Client: The target is DNA-directed RNA polymerase subunit Rpo11 from Archaeoglobales.

Target sequence: MEVKIIEYEKDYIRLKIKGEDHTLLNLLQHNLLEDESVVIAKYDIPHPLIDEAELIVRTNGEDPIAVIKRVNERIIAECDEILGSLSS

Starting minibinder: SLEAFRRRLRRVFEEEGFAAGVALFLMAKAKGELSPREAREIKADLIGLAKDELRRARRDPAVRERFTRGYQEVSNFAGRLTAMLREFDEQFGQ

Predicted complex (target, then binder):
Amino acid sequence: MEVKIIEYEKDYIRLKIKGEDHTLLNLLQHNLLEDESVVIAKYDIPHPLIDEAELIVRTNGEDPIAVIKRVNERIIAECDEILGSLSS
Amino acid sequence: SLEAFRRRLRRVFEEEGFAAGVALFLMAKAKGELSPREAREIKADLIGLAKDELRRARRDPAVRERFTRGYQEVSNFAGRLTAMLREFDEQFGQ
Repeated sequence: MEVKIIEYEKDYIRLKIKGEDHTLLNLLQHNLLEDESVVIAKYDIPHPLIDEAELIVRTNGEDPIAVIKRVNERIIAECDEILGSLSS
Repeated sequence: SLEAFRRRLRRVFEEEGFAAGVALFLMAKAKGELSPREAREIKADLIGLAKDELRRARRDPAVRERFTRGYQEVSNFAGRLTAMLREFDEQFGQ
């Protein structure tokens, strides 16, 4: 996975993400929209033959990087909890 | 209703496996289709189904292989999200 920042403002970010599919990006989009700080979250794959996606996030004033990181951390923690429950 | 979701979760788990069950749960939670209490109950159901599968896997190599693949799929998904966090730390020093 590669991540490039295309545009970054105090309450807005546009990312280019290489090497991910609809499954991860769709889940991330929906989890972002559930966050209280998120006004807009959308992913798109502008060119179907190129393995690159764009993700945009607009917040209500919070740093979009901080928001994306905490949302990712929550999803990871959920997966780890489910997997961890099975190791006994 | 919650009971309808439980039936759907069991069906998806039985027909498509552990990773598909996890994906169903995570997406339903993300879409706000489950209250926090309902999400806890459904997660417990999912874990219970997985533990039952694990018990069968101890005695059946085919079940063990199928469950191991599903377990690895969930682990790999969490790893992809972790890699995204690492990319951010490398670019922003966070």

Consultant: Every structure and outcome here is a computed view of the interface, not a laboratory measurement.

Client: The first candidate makes L26->F and F77->Y in the binder. L26, in helix 2, touches target L27 and E78; F77, in helix 4, touches target L24 and L27. Is it predicted to be a stronger binder?

Consultant: No, it is predicted to be weaker. F26 adds target C79, but Y77 leaves both leucines for target T23. Its hydroxyl may suit that greasy patch poorly, though either edit could be responsible.

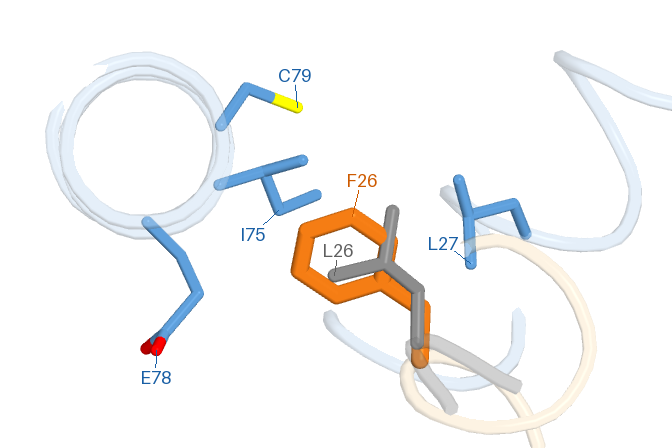
L26->F beside target L27, E78 and C79, with the old side chain gray, the new one orange and target residues blue. These views use one predicted model apiece and draw its polar contacts as dashes; the text counts only contacts that most of the models share.

Client: Is modelled binding better after K29->H and R58->L, or not? K29 forms a salt bridge with target E78; R58, in helix 3, has no steady target contact.

Consultant: Not better; it is predicted to be far worse. No reliable bound arrangement emerges. Mostly neutral histidine would probably lose the salt bridge, but the edits cannot be separated.

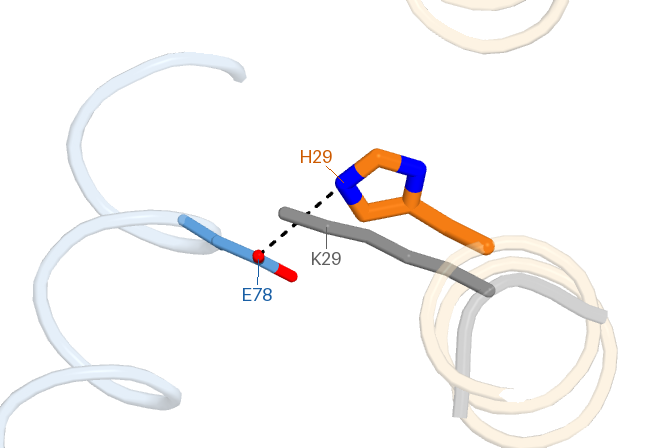
K29->H with target E78.

Client: Does a candidate with R80->S and F92->L lose or gain predicted affinity? In helix 4, R80 pairs with target E20 and D21 and touches L24, while F92 meets target I5, Y8 and I65.

Consultant: It loses a great deal of predicted affinity. The binder's placement becomes too uncertain to read contacts. Shrinking both side chains may loosen the helix at two points.

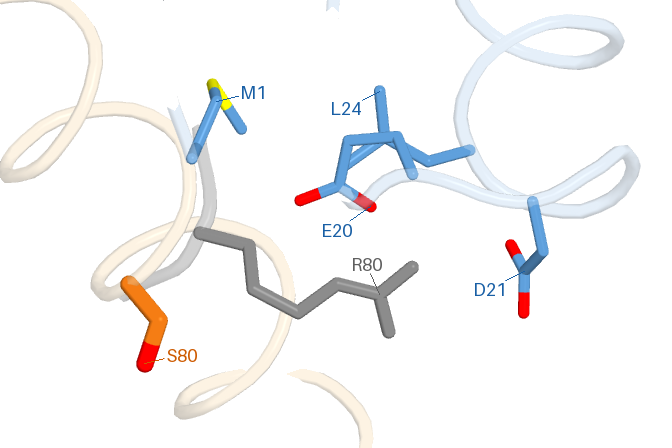
R80->S, laid onto the earlier design's pose, near target E20, D21 and L24.

Client: Classify the expected effect of L54->K and F77->L on binding. L54, in helix 3, rests against target L86, and F77 against target L24 and L27.

Consultant: Expected binding is increased, and this becomes the current lead. K54 hydrogen-bonds to the backbone of target L86, while L77 meets target L24 and C79. The new polar bond, a better hydrophobic fit, or both may help.

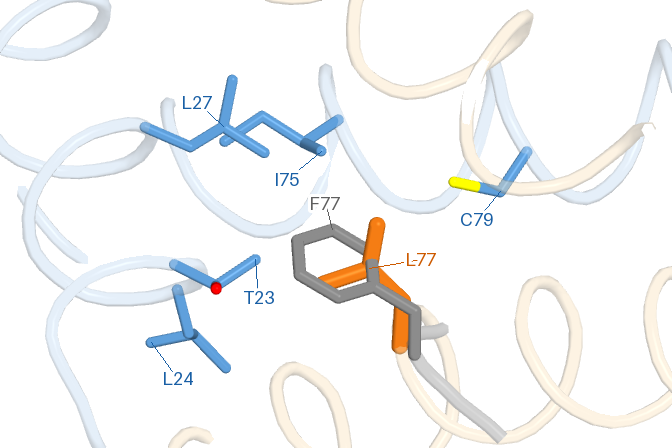
F77->L among target L24, L27 and C79.

Client: Is a candidate with A30->E and M84->V predicted to be a poorer binder than the current lead? A30 touches target H30 and N31; M84 touches target M1 and L28.

Consultant: Yes, far poorer in the prediction. E30 trades target H30 for E34 and a salt bridge to R74, while V84 loses target L28. Placing two acids together may cost something, as may valine's shorter reach and weaker preference for helices.

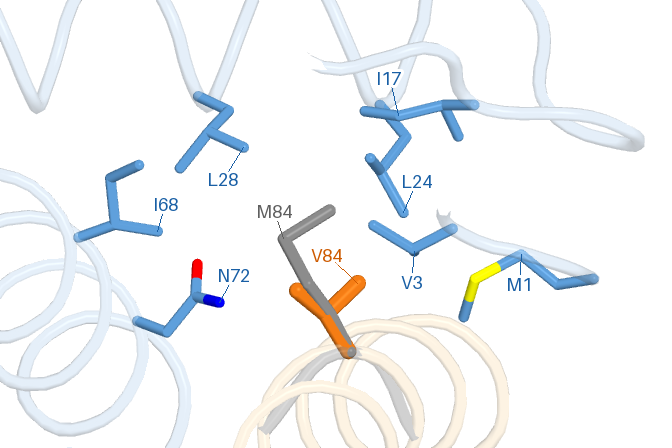
M84->V near target M1 and L28.

Client: Do R80->A and F88->M make a stronger predicted binder? R80 now pairs with target E20 and touches L24; F88 sits among target L15, I65, I68 and K69.

Consultant: No, it is predicted to bind about as well. A80 only grazes the target, and M88 keeps target I65 and I68. Binder Q91 gains a hydrogen bond to the backbone of target I5, which may compensate. The arginine's salt bridge seems dispensable in this setting.

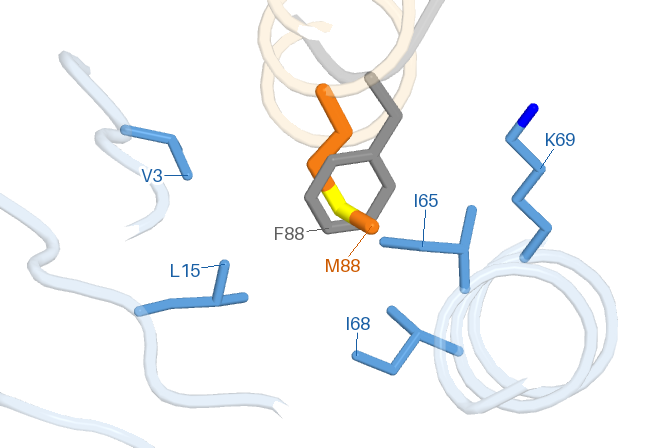
F88->M among target L15, I65, I68 and K69.

Client: Is computed binding better after F18->L and R80->W, or not? F18, in helix 2, contacts target I82, L83 and L86; R80 contacts target E20 and L24.

Consultant: No, computed binding is worse. W80 spreads over target M1, E20, L24, L25 and L28, but L18 merely brushes target L86, and binder F25 and K43 lose target I82. I suspect the thinner packing there outweighs anything tryptophan adds.

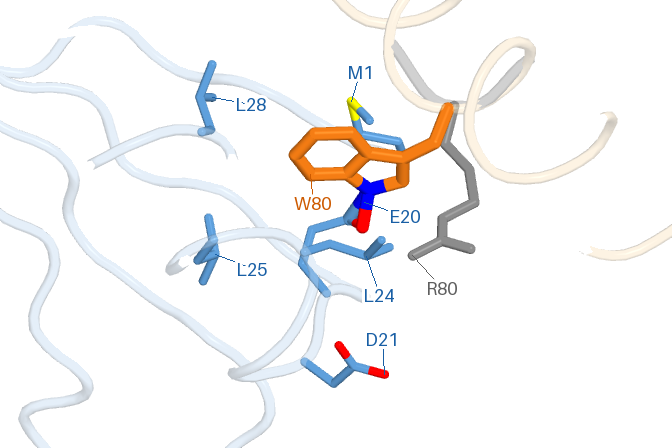
R80->W near target M1, E20, L24, L25 and L28.

Client: Could you tell me whether K54->R with L81->W loses or gains predicted affinity? K54 bonds to the backbone of target L86. L81, in helix 4, touches target L24, I75 and I76, with a backbone hydrogen bond to N72.

Consultant: Predicted affinity falls sharply. R54 bonds to the backbone of target L86 and S88, and W81 adds target L27 and L28. However, binder V74 and L77 lose target C79, and binder F18 loses target L83. The bulky tryptophan may displace its neighbours.

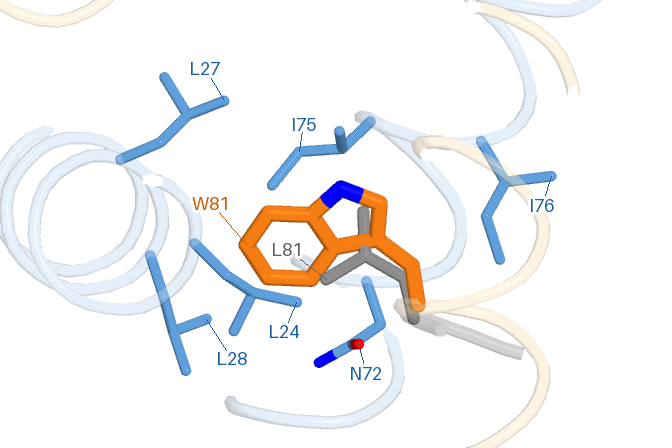
L81->W among target L24, L27, L28, I75 and I76.

Client: How would you classify the modelled effect of L26->I and L77->K? L26 lies against target L27 and E78, and L77 against target L24 and C79.

Consultant: Modelled binding is greatly decreased. I26 keeps the same partners. K77 leaves target C79 and forms salt bridges with E20 and D21, while binder R80 loses target L24. Those bridges may not repay putting a charge in a hydrophobic patch, though isoleucine's branching could also matter.

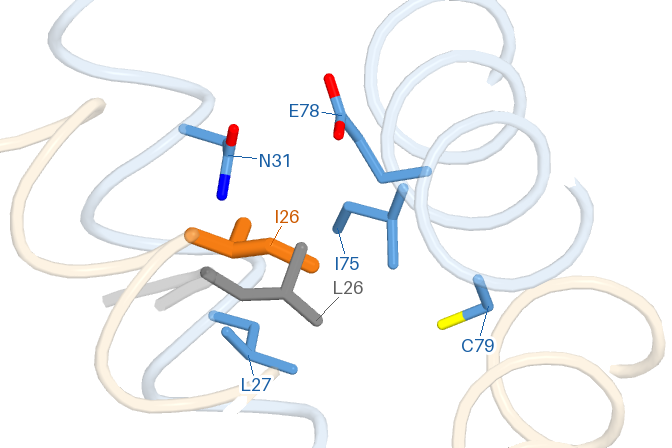
L26->I near target L27 and E78.

Client: Do Y71->S and Q94->E give a poorer predicted binder? Y71, in helix 4, touches target L83 and L86 and hydrogen-bonds to S87. Q94, at the binder's tail, has no lasting partner.

Consultant: No, an equivalent one is predicted. S71 scarcely reaches target L83, and E94 stays free. The tyrosine's contacts apparently contribute little.

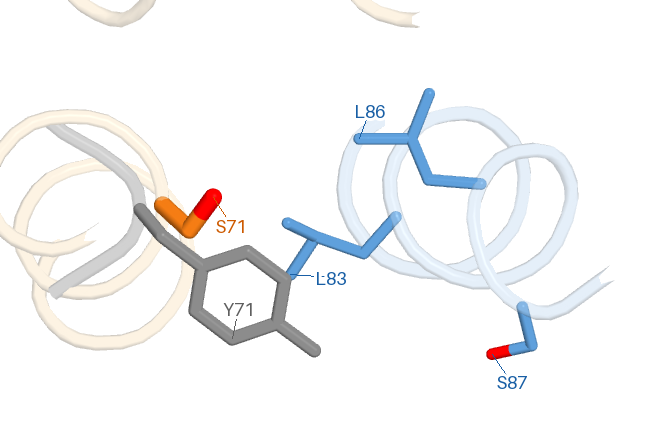
Y71->S beside target L83, L86 and S87.

Client: Is a candidate with A23->V and L81->F expected to be stronger? A23, in helix 2, has no steady target contact; L81 sits against target L24, I75 and I76.

Consultant: Yes, stronger binding is expected, and both edits join the current lead. V23 reaches target T23. F81 keeps leucine's partners and also lies against target L27 and N72. Phenylalanine may fill a space that tryptophan overfills, although V23 could account for some or all of the gain.

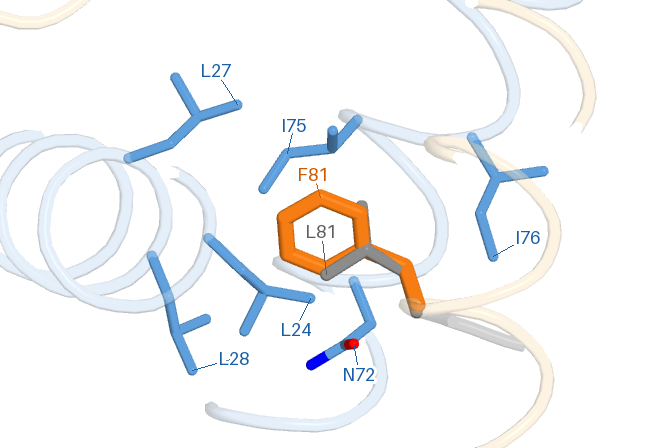
L81->F among target L24, L27, N72, I75 and I76.

Client: Is predicted binding better after A30->Q and M84->I, or not? A30 still meets target H30 and N31, and M84 target M1 and L28.

Consultant: It is predicted to be worse. Q30 adds a hydrogen bond to target N31, while I84 trades target L28 for N72. Again a larger residue at 30 accompanies a branched one at 84, so crowding and lost reach both remain plausible.

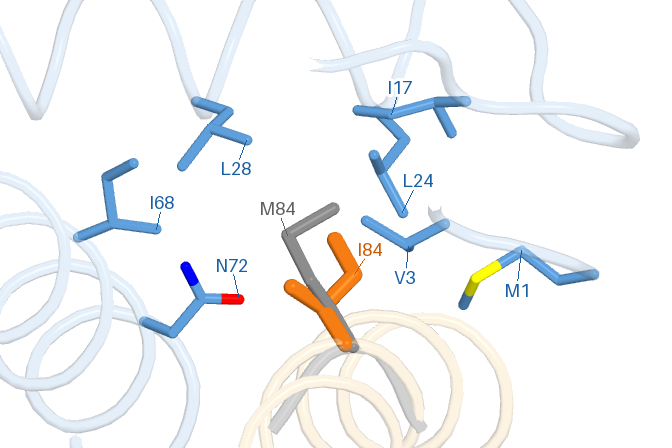
M84->I near target M1, L28 and N72.

Client: Does L85->P with F92->V lose or gain computed affinity? L85 touches target K69 and N72; F92 touches target I5, Y8 and I65.

Consultant: It loses computed affinity. P85 keeps only target K69, and V92 has no steady partner. Proline lacks the backbone hydrogen-bond donor a helix uses and may distort helix 4, while valine looks too short to replace the ring.

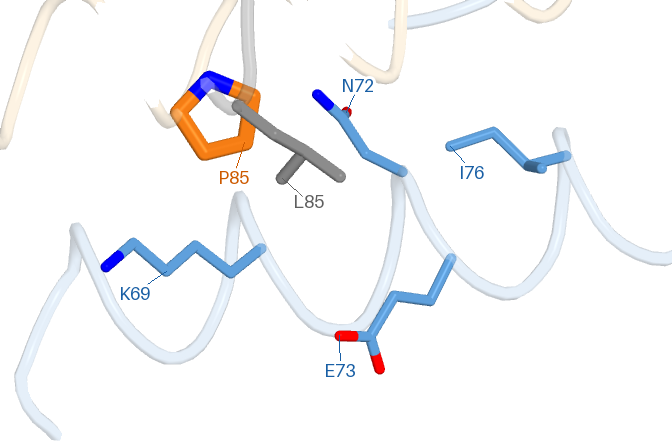
L85->P beside target K69 and N72.

Client: Classify the predicted effect of V74->E and R80->Q. V74, in helix 4, touches target L83. In the current lead, R80 pairs with target E20 and D21 and touches L24.

Consultant: Predicted binding is sharply decreased. E74 still meets target L83; Q80 keeps target L24 but replaces the salt bridges with a hydrogen bond to E20. Since an earlier candidate tolerates alanine at 80, an acid pressed against leucine is the likelier cause, though it is not isolated.

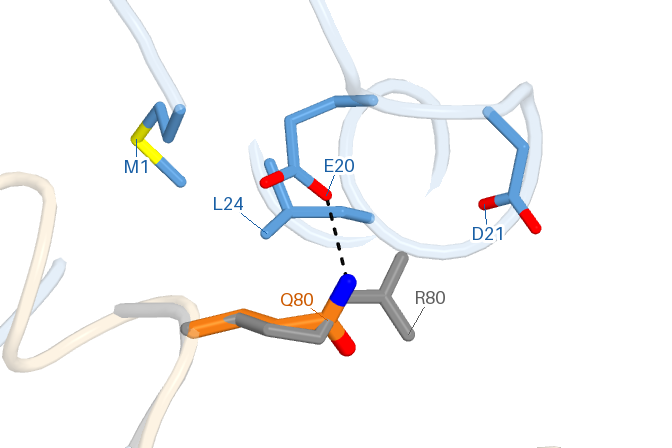
R80->Q near target E20, D21 and L24.

Client: Is a candidate with E87->H and F92->M modelled as a poorer binder? E87 touches target E2 and V3, bonding to the latter's backbone; F92 meets target I5, Y8 and I65.

Consultant: No, it is modelled as equivalent. H87 keeps both partners and bonds to the backbone of target M1 instead. M92 retains target Y8 and I65, suggesting that a long hydrophobic chain can stand in for the ring.

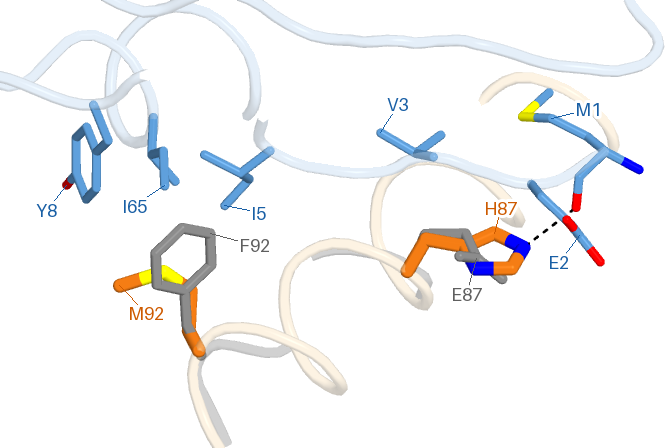
E87->H and F92->M with target M1, E2, V3, I5, Y8 and I65.

Client: Do L26->A and F88->Y make a stronger predicted binder? L26 contacts target L27 and E78; F88 contacts target L15, I65, I68 and K69.

Consultant: No, predicted binding is about the same. A26 only skims target L27. Y88 exchanges target L15 and I65 for V3 and N72, hydrogen-bonding to the latter. Both positions may be tolerant, or a gain may offset a loss.

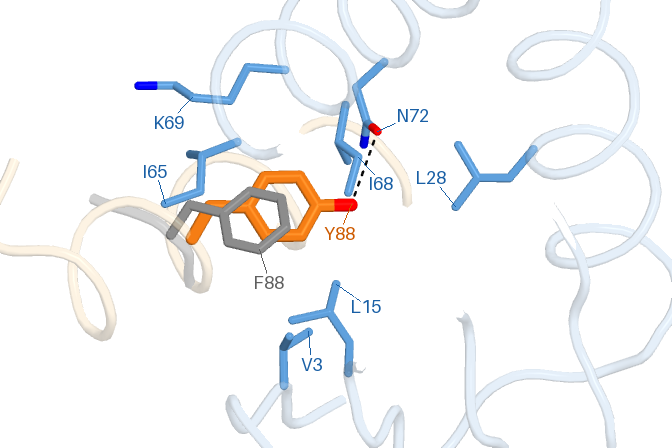
F88->Y among target V3, I68, K69 and N72.

Client: Is expected binding better after Y71->V and Q91->V, or not? Y71 rests on target L83 and L86; Q91 bonds to the backbone of target V3.

Consultant: Not better; expected binding is essentially unchanged. V71 hardly reaches those leucines, and V91 swaps the hydrogen bond for contact with target I5. Again the ring at 71 seems optional.

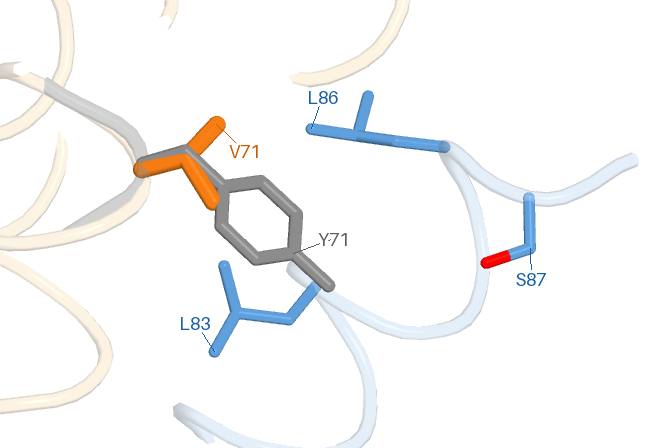
Y71->V near target L83 and L86.

Client: Which design ranks best overall?

Consultant: The current lead, carrying A23->V, L54->K, F77->L and L81->F. It is predicted to bind far better than the start, with a confidently modelled interface.

Its sequence: SLEAFRRRLRRVFEEEGFAAGVVLFLMAKAKGELSPREAREIKADLIGLAKDEKRRARRDPAVRERFTRGYQEVSNLAGRFTAMLREFDEQFGQ

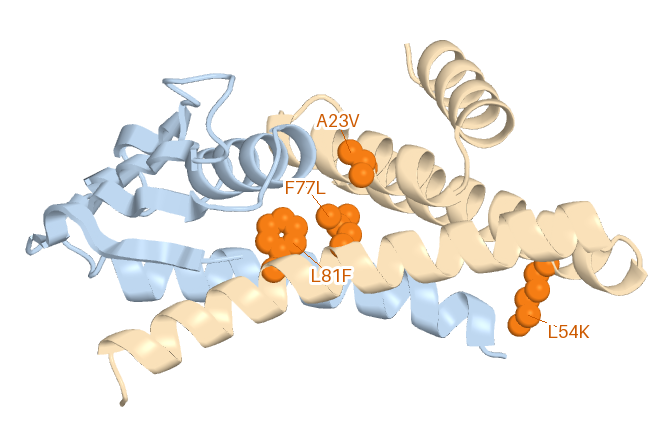
The whole final complex, with the target pale blue, the binder pale orange and side chains that differ from the start as orange spheres.

Client: What does this target want from a binder?

Consultant: The predictions favor a hydrophobic face of well-sized side chains. On binder helix 4, that means phenylalanine at 81 against target L24, L27, I75 and I76, methionine at 84 reaching target L28, and large, mostly nonpolar residues at 88 and 92 near target I68 and Y8. On helix 2, F18 covers target I82 and L86, V23 meets target T23, and small A30 sits by target H30. Leucine is favored at binder 77, although it has no steady contact in the best design.

Around that face, binder K29 and K43 pair with target E78, and binder K54 bonds to the backbone of target L86. Binder position 71 tolerates smaller residues, as do 26 and 80 in some combinations.

Because the edits come in pairs, blame on any single one is an inference. Still, the predictions disfavor charge at binder 74 or 77, tryptophan at 81, proline at 85, replacing K29, shortening the hydrophobic reach at 18, 84 or 92, and enlarging 30. Extra salt bridges and contacts seem to offer little when the neighbouring hydrophobic packing suffers.